Design review of an antibody Fv against a Spirosomataceae nucleotidyltransferase

The surface covered by this antibody Fv lay on a nucleotidyltransferase from Spirosomataceae. It comprised a helix with exposed leucine and phenylalanine side chains, the loop leading into that helix, and neighboring strands and turns where hydrophobic residues sat among aspartates.

The target, possibly one domain of the full protein, had this sequence: MHTRTINIIRNYFRNKPVRKAYIFGSYARNEQSKDSDLDILVDIDSNENVSLFEFGRMLEDLKELLKVDIDLVAEDGLSKHIKPFIDKDKILIYER

The starting Fv had these sequences: VH: EVQLVESGGGLVKPGGSLKLSCAASGFTFSKYHMSWVRQTPEKRLEWVAMISSKGYMIYYPDSVKGRFTISRDNAKNTLYLQMSSLRSEDTAMYYCARLELGIGLDYWGQGTLVTVSS VL: DIQMTQSPASQSASLGESVTITCLASQTIYKYLAWYQQKPGKSPQLLIYAADKLADGVPSRFSGSGSGTKFSFKISSLQAEDFVSYYCQQLNRIPPTFGGGTKLEIK

This is the structural model for those sequences.
């Protein structure tokens, strides 16, 4: 994954209610194709309330900035069946 | 043309299980969040489950948490709802609906009826 | 959970009149509110999103307004096909709760 891409993501999250951000999935394993979504896991600041509309805004902003399909996942909604696989592959890219 | 077609409803006894399916067509299924919504005999609408486009995020209300499981198979363009430990208050028409963040539930299926009765 | 109190539960009106339906949220939902129409025997259909934006193909006689906790839905110049049920839904927080519905009946 390109350092420039990571820096764009880091700069985007600096003014958002996000404590930590990770990449996971094919981009974290260097197995991505042209059609792969960039999977981003975020830990939302517990003192902030993030609406479904605010979450959707962050998703659309990242799609526009990075010119790839984004899948943005909040840690508090993470499926218990998927969590072990994500925890195995995830790479921390942003921390407040 | 966006189409959502639910199936798998029926009559089941309390404590029983049932699995609903929703066949999606007319849009790129794997790019959309999906939801199940039910309508009770009293015509109340109740949100039942949400799953993100790739299945990573899943949410339930307390009323069904632990008893219902939403899932999707993006290769088959199909959404599922596994219901277990069914109660009489779960009797409802169950709708499959597409969720677009920033808009809401923009397309709904025609529903499948679930009746939980002795 | 955010409670949505929709009123009235039922309302009568004549063709060509205007009606207003309200939804009250138990806490602010900003503008994250949708309105749905449901004809008898059919599934709900989205009419209004983000409190005041018409969904594609929805006639301009339908309108929405409000922010924060109080929202209104108006039908101007009622047509025969409008005498059906209407629901609001908040989309600010999970669970995205619905109002109790309003059945509109012809006088």
């Amino acid at each position: 994954m390109h350092t420039r891409t990571i820096n764009i993501i880091r700069n985007y999250f600096r003014n958002k209610p996000v404590r930590k951000a990770y990449i996971f999935g094919s981009y974290a394993r260097n197995e991505q194709s042209k059609d792969s979504d960039l999977d981003i896991l975020v830990d939302i600041d517990s003192n902030e309330n993030v609406s479904l509309f605010e979450f959707g805004r962050m998703l659309e902003d990242l799609k526009e900035l990075l010119k790839v399909d984004i899948d943005l996942v909040a840690e508090d909604g993470l499926s218990k069946h998927i969590k072990p696989f994500i925890d195995k592959d995830k790479i921390l890219i942003y921390e407040r | 043309e966006v189409q959502l077609v639910e199936s798998g409803g029926g009559l089941v006894k309390p404590g029983g299980s049932l699995k609903l399916s929703c066949a999606a067509s007319g849009f790129t299924f794997s790019k959309y969040h999906m939801s199940w919504v039910r309508q009770t005999p009293e015509k109340r609408l109740e949100w039942v489950a949400m799953i993100s486009s790739k299945g990573y995020m899943i949410y339930y209300p307390d009323s069904v948490k632990g008893r219902f499981t939403i899932s999707r198979d993006n290769a088959k363009n199909t959404l599922y709802l596994q219901m277990s430990s069914l109660r009489s208050e779960d009797t409802a028409m169950y709708y499959c609906a597409r969720l677009e963040l920033g808009i809401g539930l923009d397309y709904w299926g025609q529903g499948t009826l679930v009746t939980v009765s002795s | 959970d955010i409670q949505m109190t929709q009123s009235p539960a039922s309302q009568s009106a004549s063709l060509g009149e205007s009606v207003t339906i309200t939804c009250l949220a138990s806490q602010t939902i900003y503008k994250y509110l949708a309105w749905y129409q449901q004809k008898p025997g059919k599934s709900p259909q989205l009419l209004i999103y983000a409190a005041d934006k018409l969904a594609d193909g929805v006639p301009s006689r339908f309108s929405g307004s409000g922010s924060g906790t109080k929202f209104s839905f108006k039908i101007s110049s009622l047509q025969a096909e409008d005498f059906v049920s209407y629901y609001c839904q908040q989309l600010n927080r999970i669970p995205p709760t619905f109002g109790g519905g309003t059945k509109l009946e012809i006088k």

All structures and changes in binding described here were computed by a model, and none was measured. The binder's heavy and light chain residues carry the prefixes H: and L:, and residues without a prefix belong to the target. Numbering runs sequentially along each chain and follows no antibody scheme.

The first mutant put isoleucine in place of H:Met57, a CDR-H2 residue that rested against Val73, Ala74 and Gly77. It ranked far worse than the starting design, which remained the current lead. The mutant could not be placed reliably on the target, so its contacts were unknown. A side chain branched close to the backbone may have fitted poorly where flexible methionine lay along the strand.

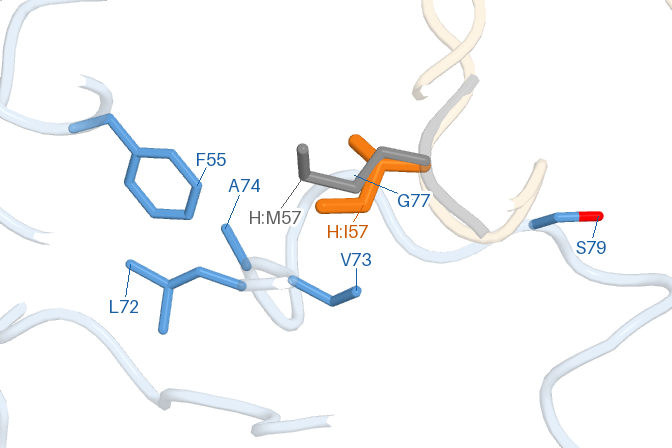
Isoleucine in place of H:Met57 is overlaid on the earlier pose near Val73, Ala74 and Gly77, with the old side chain gray, the new one orange and target residues blue. Each close-up shows one of several predicted models, with close polar atoms joined by dashes; the text counts only contacts that most of the models share.

In CDR-H3, methionine was tried in place of H:Gly102, which only grazed Phe53. The swap was predicted to boost binding, and this mutant became the current lead. The methionine lay against Phe53, Gly56 and Arg57. Elsewhere, H:Tyr59 gained packing against Asp76, while L:Leu91 lost its contact with Phe53. The long nonpolar side chain probably covered helix surface that glycine had left open, helped by the room above Gly56.

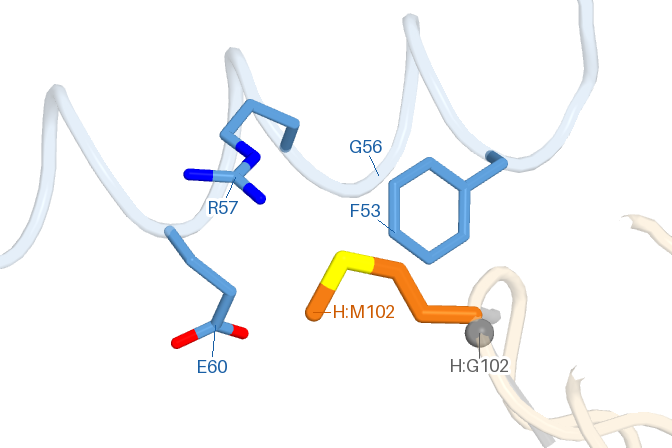
Methionine in place of H:Gly102 is shown with Phe53, Gly56, Arg57 and Glu60.

Next came glutamate in place of H:Tyr59, a CDR-H2 residue that hydrogen-bonded to Asp76 and sat against both Asp76 and Gly77. This was predicted to destabilize the complex severely and was dropped. No dependable pose emerged. Loss of the ring was a plausible cause, perhaps compounded by a negative charge beside Asp76.

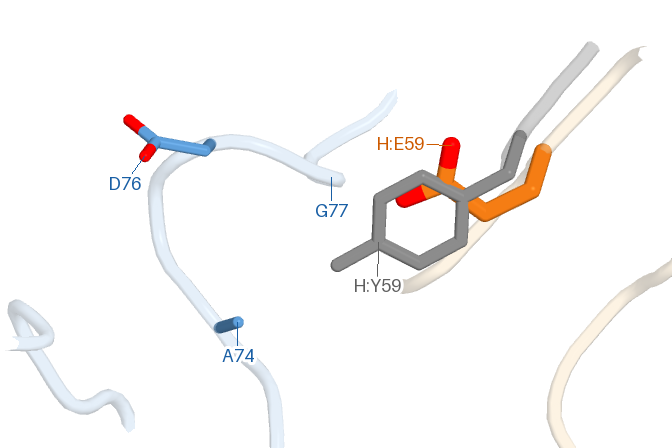
Glutamate in place of H:Tyr59 is shown with Ala74, Asp76 and Gly77.

Histidine in place of H:Tyr59 altered the same contact with Asp76 and Gly77. The mutant ranked far worse than the current lead. Histidine made only glancing contact with those residues, and the hydrogen bond was gone. Its smaller ring apparently lacked the reach of tyrosine, so aromatic character alone did not seem sufficient.

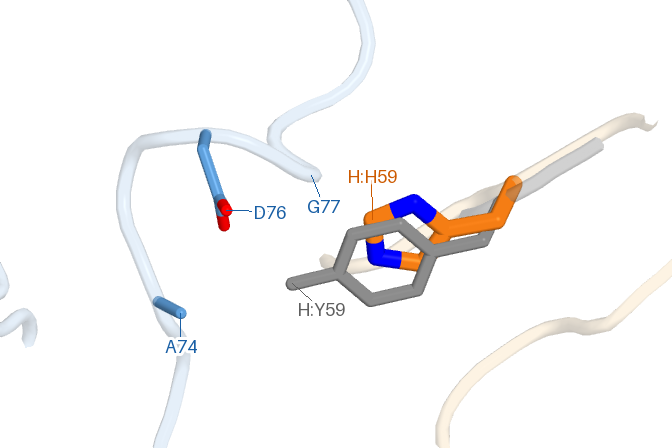
Histidine in place of H:Tyr59 appears beside Ala74, Asp76 and Gly77.

A combined mutant carried asparagine in place of H:Lys54, lysine in place of H:Tyr59 and tyrosine in place of L:Asn92. In the current lead, H:Lys54 in CDR-H2 formed salt bridges with Asp37 and Asp39 and touched Asp71, H:Tyr59 held Asp76 and Gly77, and L:Asn92 in CDR-L3 shared a backbone hydrogen bond with Leu52. Together the swaps were predicted to be strongly deleterious, and none was kept. The model gave no trustworthy arrangement of the complex. Removing a positive charge from an acidic patch could have contributed, but the effects could not be separated.

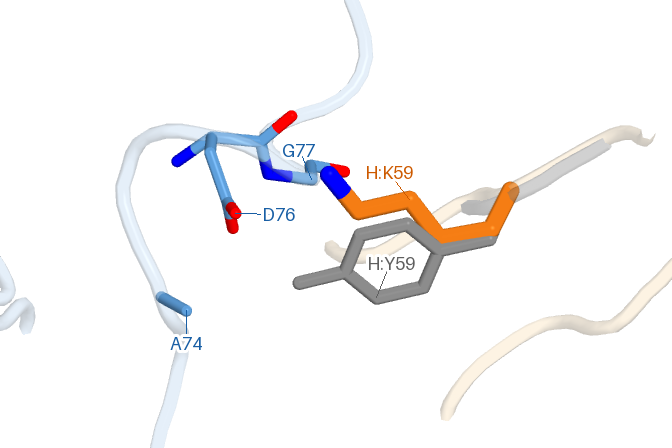
Lysine in place of H:Tyr59 is overlaid on the earlier pose near Ala74, Asp76 and Gly77.

Lysine in place of H:Tyr59 was also tested alone, again replacing the ring that met Asp76 and Gly77. This mutant was predicted to bind much more weakly than the current lead. The lysine formed a salt bridge with Asp76 and still touched Gly77, but H:Met102 lost contact with Arg57, as did L:Tyr32 with Ser51. A complementary charge seemed a poor substitute for the broad face and hydroxyl of tyrosine.

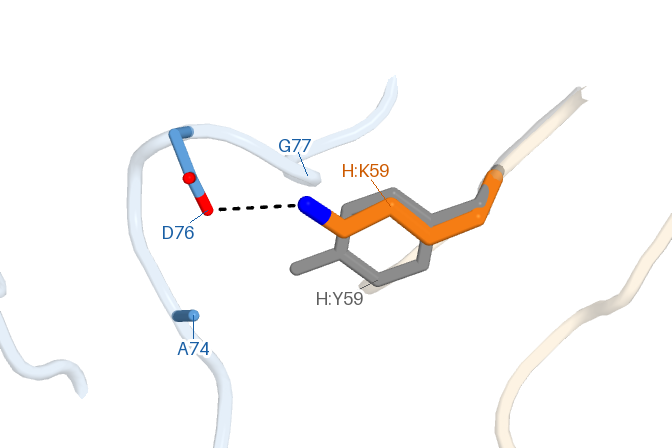
Lysine in place of H:Tyr59 is drawn with Ala74, Asp76 and Gly77.

In CDR-L3, leucine went in place of L:Ile94, which leaned on Leu52. The swap was predicted to diminish binding and was set aside. Leucine still met Leu52, while H:Met102 gained contact with Glu60 and H:Tyr59 lost its packing against Asp76. These shifts did not clearly explain the result.

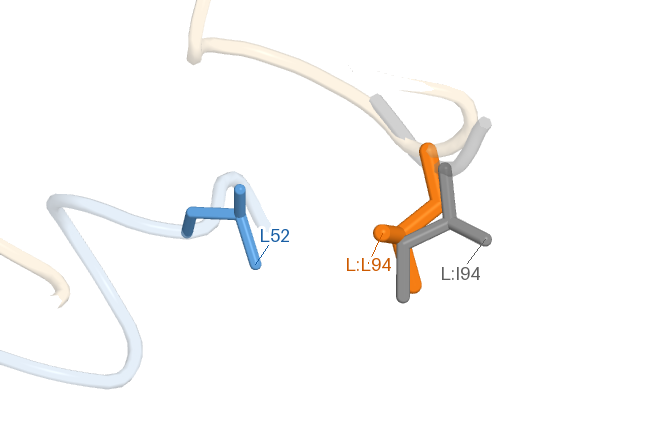
Leucine in place of L:Ile94 is shown beside Leu52.

Another mutant combined valine in place of H:Leu101, leucine in place of L:Tyr32 and lysine in place of L:Arg93. The original residues lined the target helix and its preceding loop: H:Leu101 in CDR-H3 touched Leu52 and Gly56, L:Tyr32 in CDR-L1 touched Ser51 and Phe53, and L:Arg93 in CDR-L3 touched Asn49. It ranked far worse, leaving the current lead unchanged. The valine and lysine merely brushed Leu52, the leucine retained only Phe53, and H:Tyr59 lost packing against Asp76. Thinner coverage of this region was the likely cause, though no single swap could be blamed.

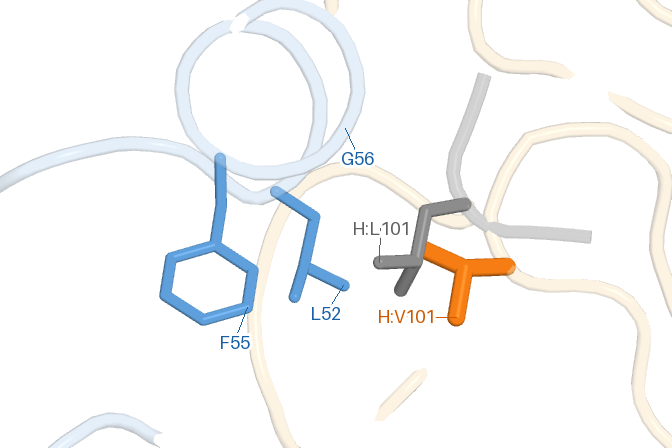
Valine in place of H:Leu101 appears with Leu52, Phe55 and Gly56.

Tyrosine in place of H:Lys31 was then combined with leucine in place of H:Tyr56 and isoleucine in place of L:Asn92. H:Lys31 in CDR-H1 had formed a salt bridge with Asp69, and H:Tyr56 in CDR-H2 had nestled against Phe24, Val73 and Ile82. Backbone hydrogen bonds had linked H:Tyr56 to Ser79 and L:Asn92 to Leu52. A large loss of binding was predicted, and the swaps were discarded. With the pose uncertain, removal of the charge pair and of the ring in a hydrophobic patch remained only possible explanations.

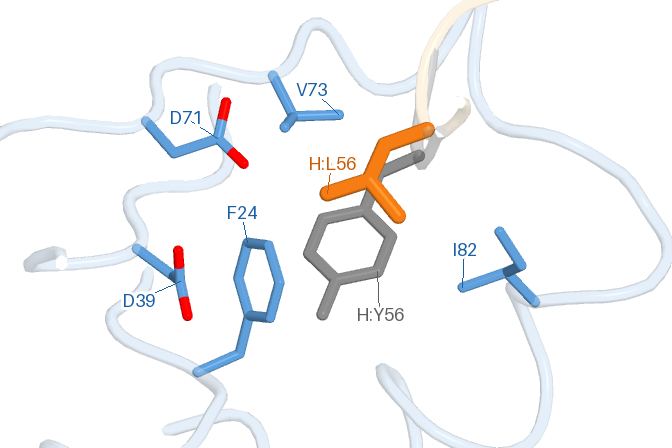
Leucine in place of H:Tyr56 is shown with target residues including Phe24, Val73 and Ile82.

In CDR-H1, tyrosine was put in place of H:His33, which had no consistent contact with the target. This was predicted to stabilize the complex, and the swap joined H:Met102 in the current lead. The tyrosine only skimmed Phe55 and Leu72, while H:Met50 gained contact with Leu52. The larger ring may have filled spare room or settled its neighbors, although such light contacts left the reason uncertain.

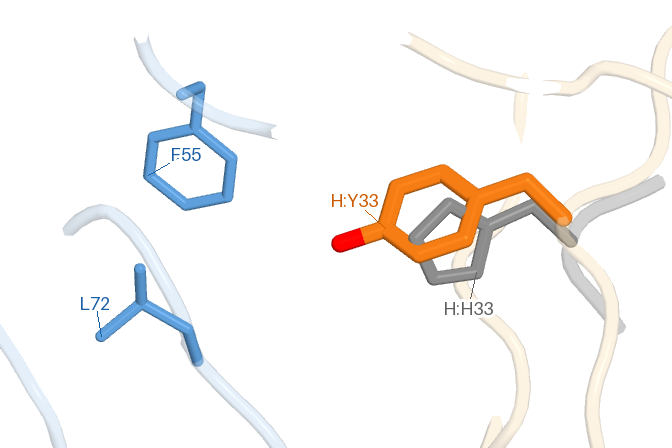
Tyrosine in place of H:His33 is drawn beside Phe55 and Leu72.

A CDR-H2 mutant had asparagine in place of H:Ser52, leucine in place of H:Ser53 and phenylalanine in place of H:Tyr59. Both serines had lightly touched Asp71, while the tyrosine packed against Asp76 and Gly77 and hydrogen-bonded to Asp76 and the Gly77 backbone. The combination ranked far worse than the current lead. Asparagine gained a hydrogen bond to Asp71, and leucine grazed Ile70 and Asp71. Phenylalanine preserved the packing but lost the hydrogen bonds. A need for the tyrosine hydroxyl would fit every swap tried at that position, but the serine replacements could also have been costly.

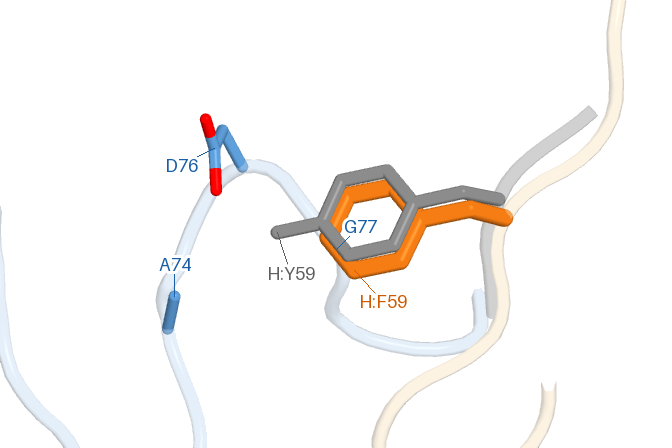
Phenylalanine in place of H:Tyr59 appears with Ala74, Asp76 and Gly77.

Serine in place of H:Tyr32 was tried together with tyrosine in place of L:Ile94 and leucine in place of L:Pro96. H:Tyr32 in CDR-H1 had made no lasting target contact, whereas in CDR-L3 L:Ile94 rested on Leu52 and L:Pro96 just reached it. The mutant was predicted to bind more tightly and became the current lead, with all three swaps retained. Both new light chain residues packed against Leu52, and H:Leu99 joined them as H:Met50 lost that contact. L:Asn92 gained a hydrogen bond to Asn49, and the serine remained without a steady partner. A snugger enclosure of Leu52 was a plausible reason, though the gain belonged to the set as a whole.

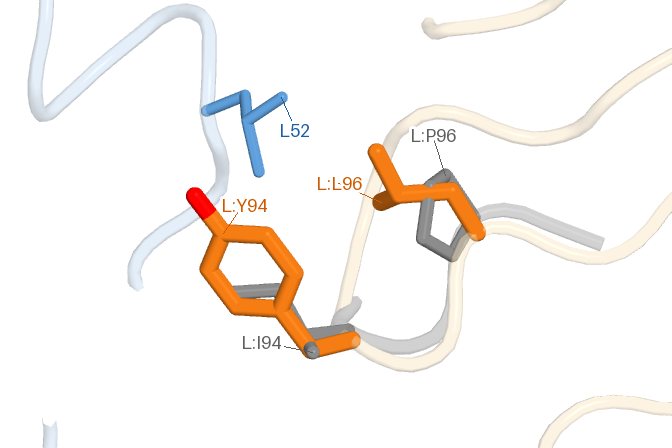
Tyrosine in place of L:Ile94 and leucine in place of L:Pro96 are shown with Leu52.

The next mutant had phenylalanine in place of H:Tyr33, alanine in place of H:Gly55 and valine in place of L:Tyr30. H:Tyr33 had brushed Phe55, Leu59 and Leu72, H:Gly55 in CDR-H2 had grazed Ser79, and L:Tyr30 in CDR-L1 had lain against Asn49. The set was predicted to be roughly neutral and was not adopted. Phenylalanine lightly touched Phe55, alanine lightly touched Ser79, and valine had no regular contact. L:Tyr94 and L:Leu96 also lost their packing on Leu52. The contacts did not explain why these losses cost so little, which cautioned against giving any one of them much weight.

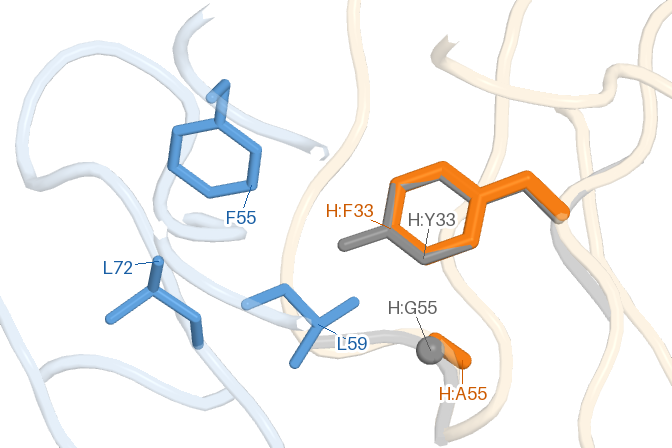
Phenylalanine in place of H:Tyr33 and alanine in place of H:Gly55 are drawn with Phe55, Leu59 and Leu72.

Phenylalanine in place of H:Tyr33 appeared again, with glycine in place of H:Ser52 and arginine in place of L:Tyr30. Beforehand, H:Tyr33 had skimmed Phe55, Leu59 and Leu72, H:Ser52 had just reached Asp71, and L:Tyr30 had rested on Asn49. This mutant ranked about level with the current lead, which was retained. Phenylalanine packed against Phe55, and glycine made no steady contact. Arginine lay against Asn49, hydrogen-bonded to its backbone and formed a salt bridge with Glu54. L:Tyr32 also engaged Glu54 and H:Leu101 reached Phe55, but H:Lys54 lost its salt bridge with Asp37. That loss, or the cost of stripping water from polar groups, may have offset the gains.

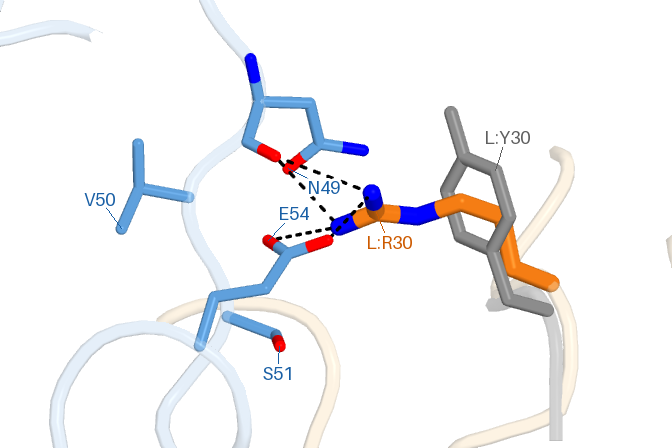
Arginine in place of L:Tyr30 is shown with Asn49, Val50, Ser51 and Glu54.

Phenylalanine was tested in place of H:Tyr56, whose ring met Phe24, Val73 and Ile82 and whose backbone bonded to Ser79. Predicted binding was essentially unchanged, and the tyrosine stayed. Phenylalanine kept all those contacts, while L:Leu91 gained contact with Phe53 and L:Leu96 lost its packing on Leu52. At this position the ring appeared to be enough without the hydroxyl.

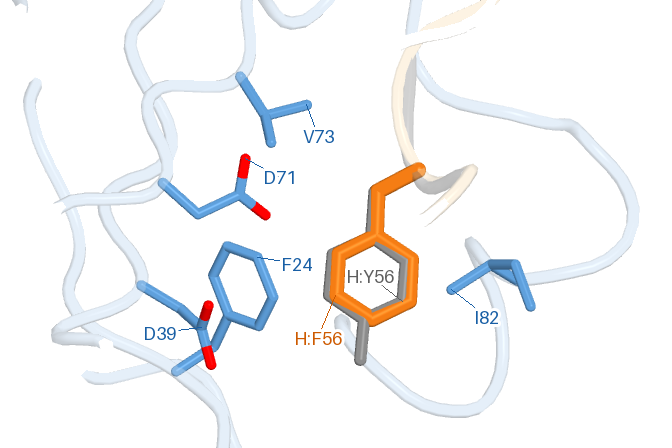
Phenylalanine in place of H:Tyr56 appears with target residues including Phe24, Val73 and Ile82.

The best design overall carried H:Ser32, H:Tyr33, H:Met102, L:Tyr94 and L:Leu96. It ranked far better than the starting Fv, and its interface was predicted with confidence.

Its sequences were: VH: EVQLVESGGGLVKPGGSLKLSCAASGFTFSKSYMSWVRQTPEKRLEWVAMISSKGYMIYYPDSVKGRFTISRDNAKNTLYLQMSSLRSEDTAMYYCARLELMIGLDYWGQGTLVTVSS VL: DIQMTQSPASQSASLGESVTITCLASQTIYKYLAWYQQKPGKSPQLLIYAADKLADGVPSRFSGSGSGTKFSFKISSLQAEDFVSYYCQQLNRYPLTFGGGTKLEIK

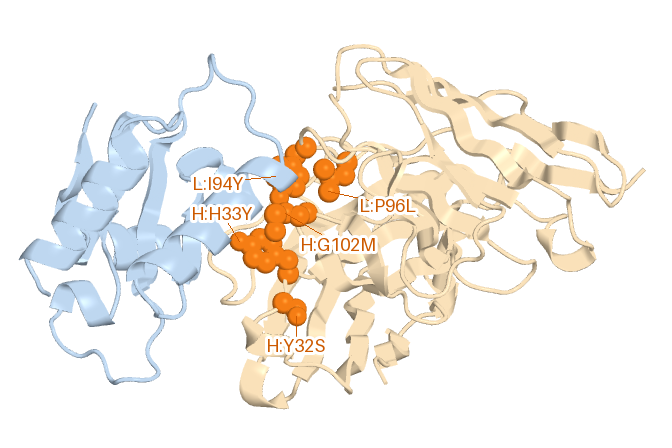
The whole final complex is shown with the target pale blue, the binder pale orange and the side chains that differ from the start as orange spheres.

Along the target's strands and adjoining turns, the predictions favored keeping CDR-H2 much as it began. That meant tyrosine at H:59 against Asp76 and Gly77, flexible methionine at H:57 over Val73 and Ala74, and either tyrosine or phenylalanine at H:56 against Phe24, Val73 and Ile82. The best design also kept the backbone bond from H:Ile58 to Gly77, with H:Lys31 and H:Lys54 facing the acidic patch of Asp37, Asp39 and Asp69, although neither lysine was tested alone.

On the helix, the predictions favored fuller nonpolar coverage: methionine at H:102 across Phe53, Gly56 and Arg57, and bulky residues around Leu52, supplied by H:Leu99, H:Leu101, L:Tyr94 and L:Leu96. The support for those around Leu52 came only from contacts and combined swaps. Tyrosine was preferred to histidine at H:33, and L:30 tolerated very different side chains within combined mutants. The predictions argued against replacing H:Tyr59, even to gain a salt bridge, against isoleucine at H:57 or leucine at L:94, and against shrinking H:Leu101, L:Tyr32 and L:Arg93 together.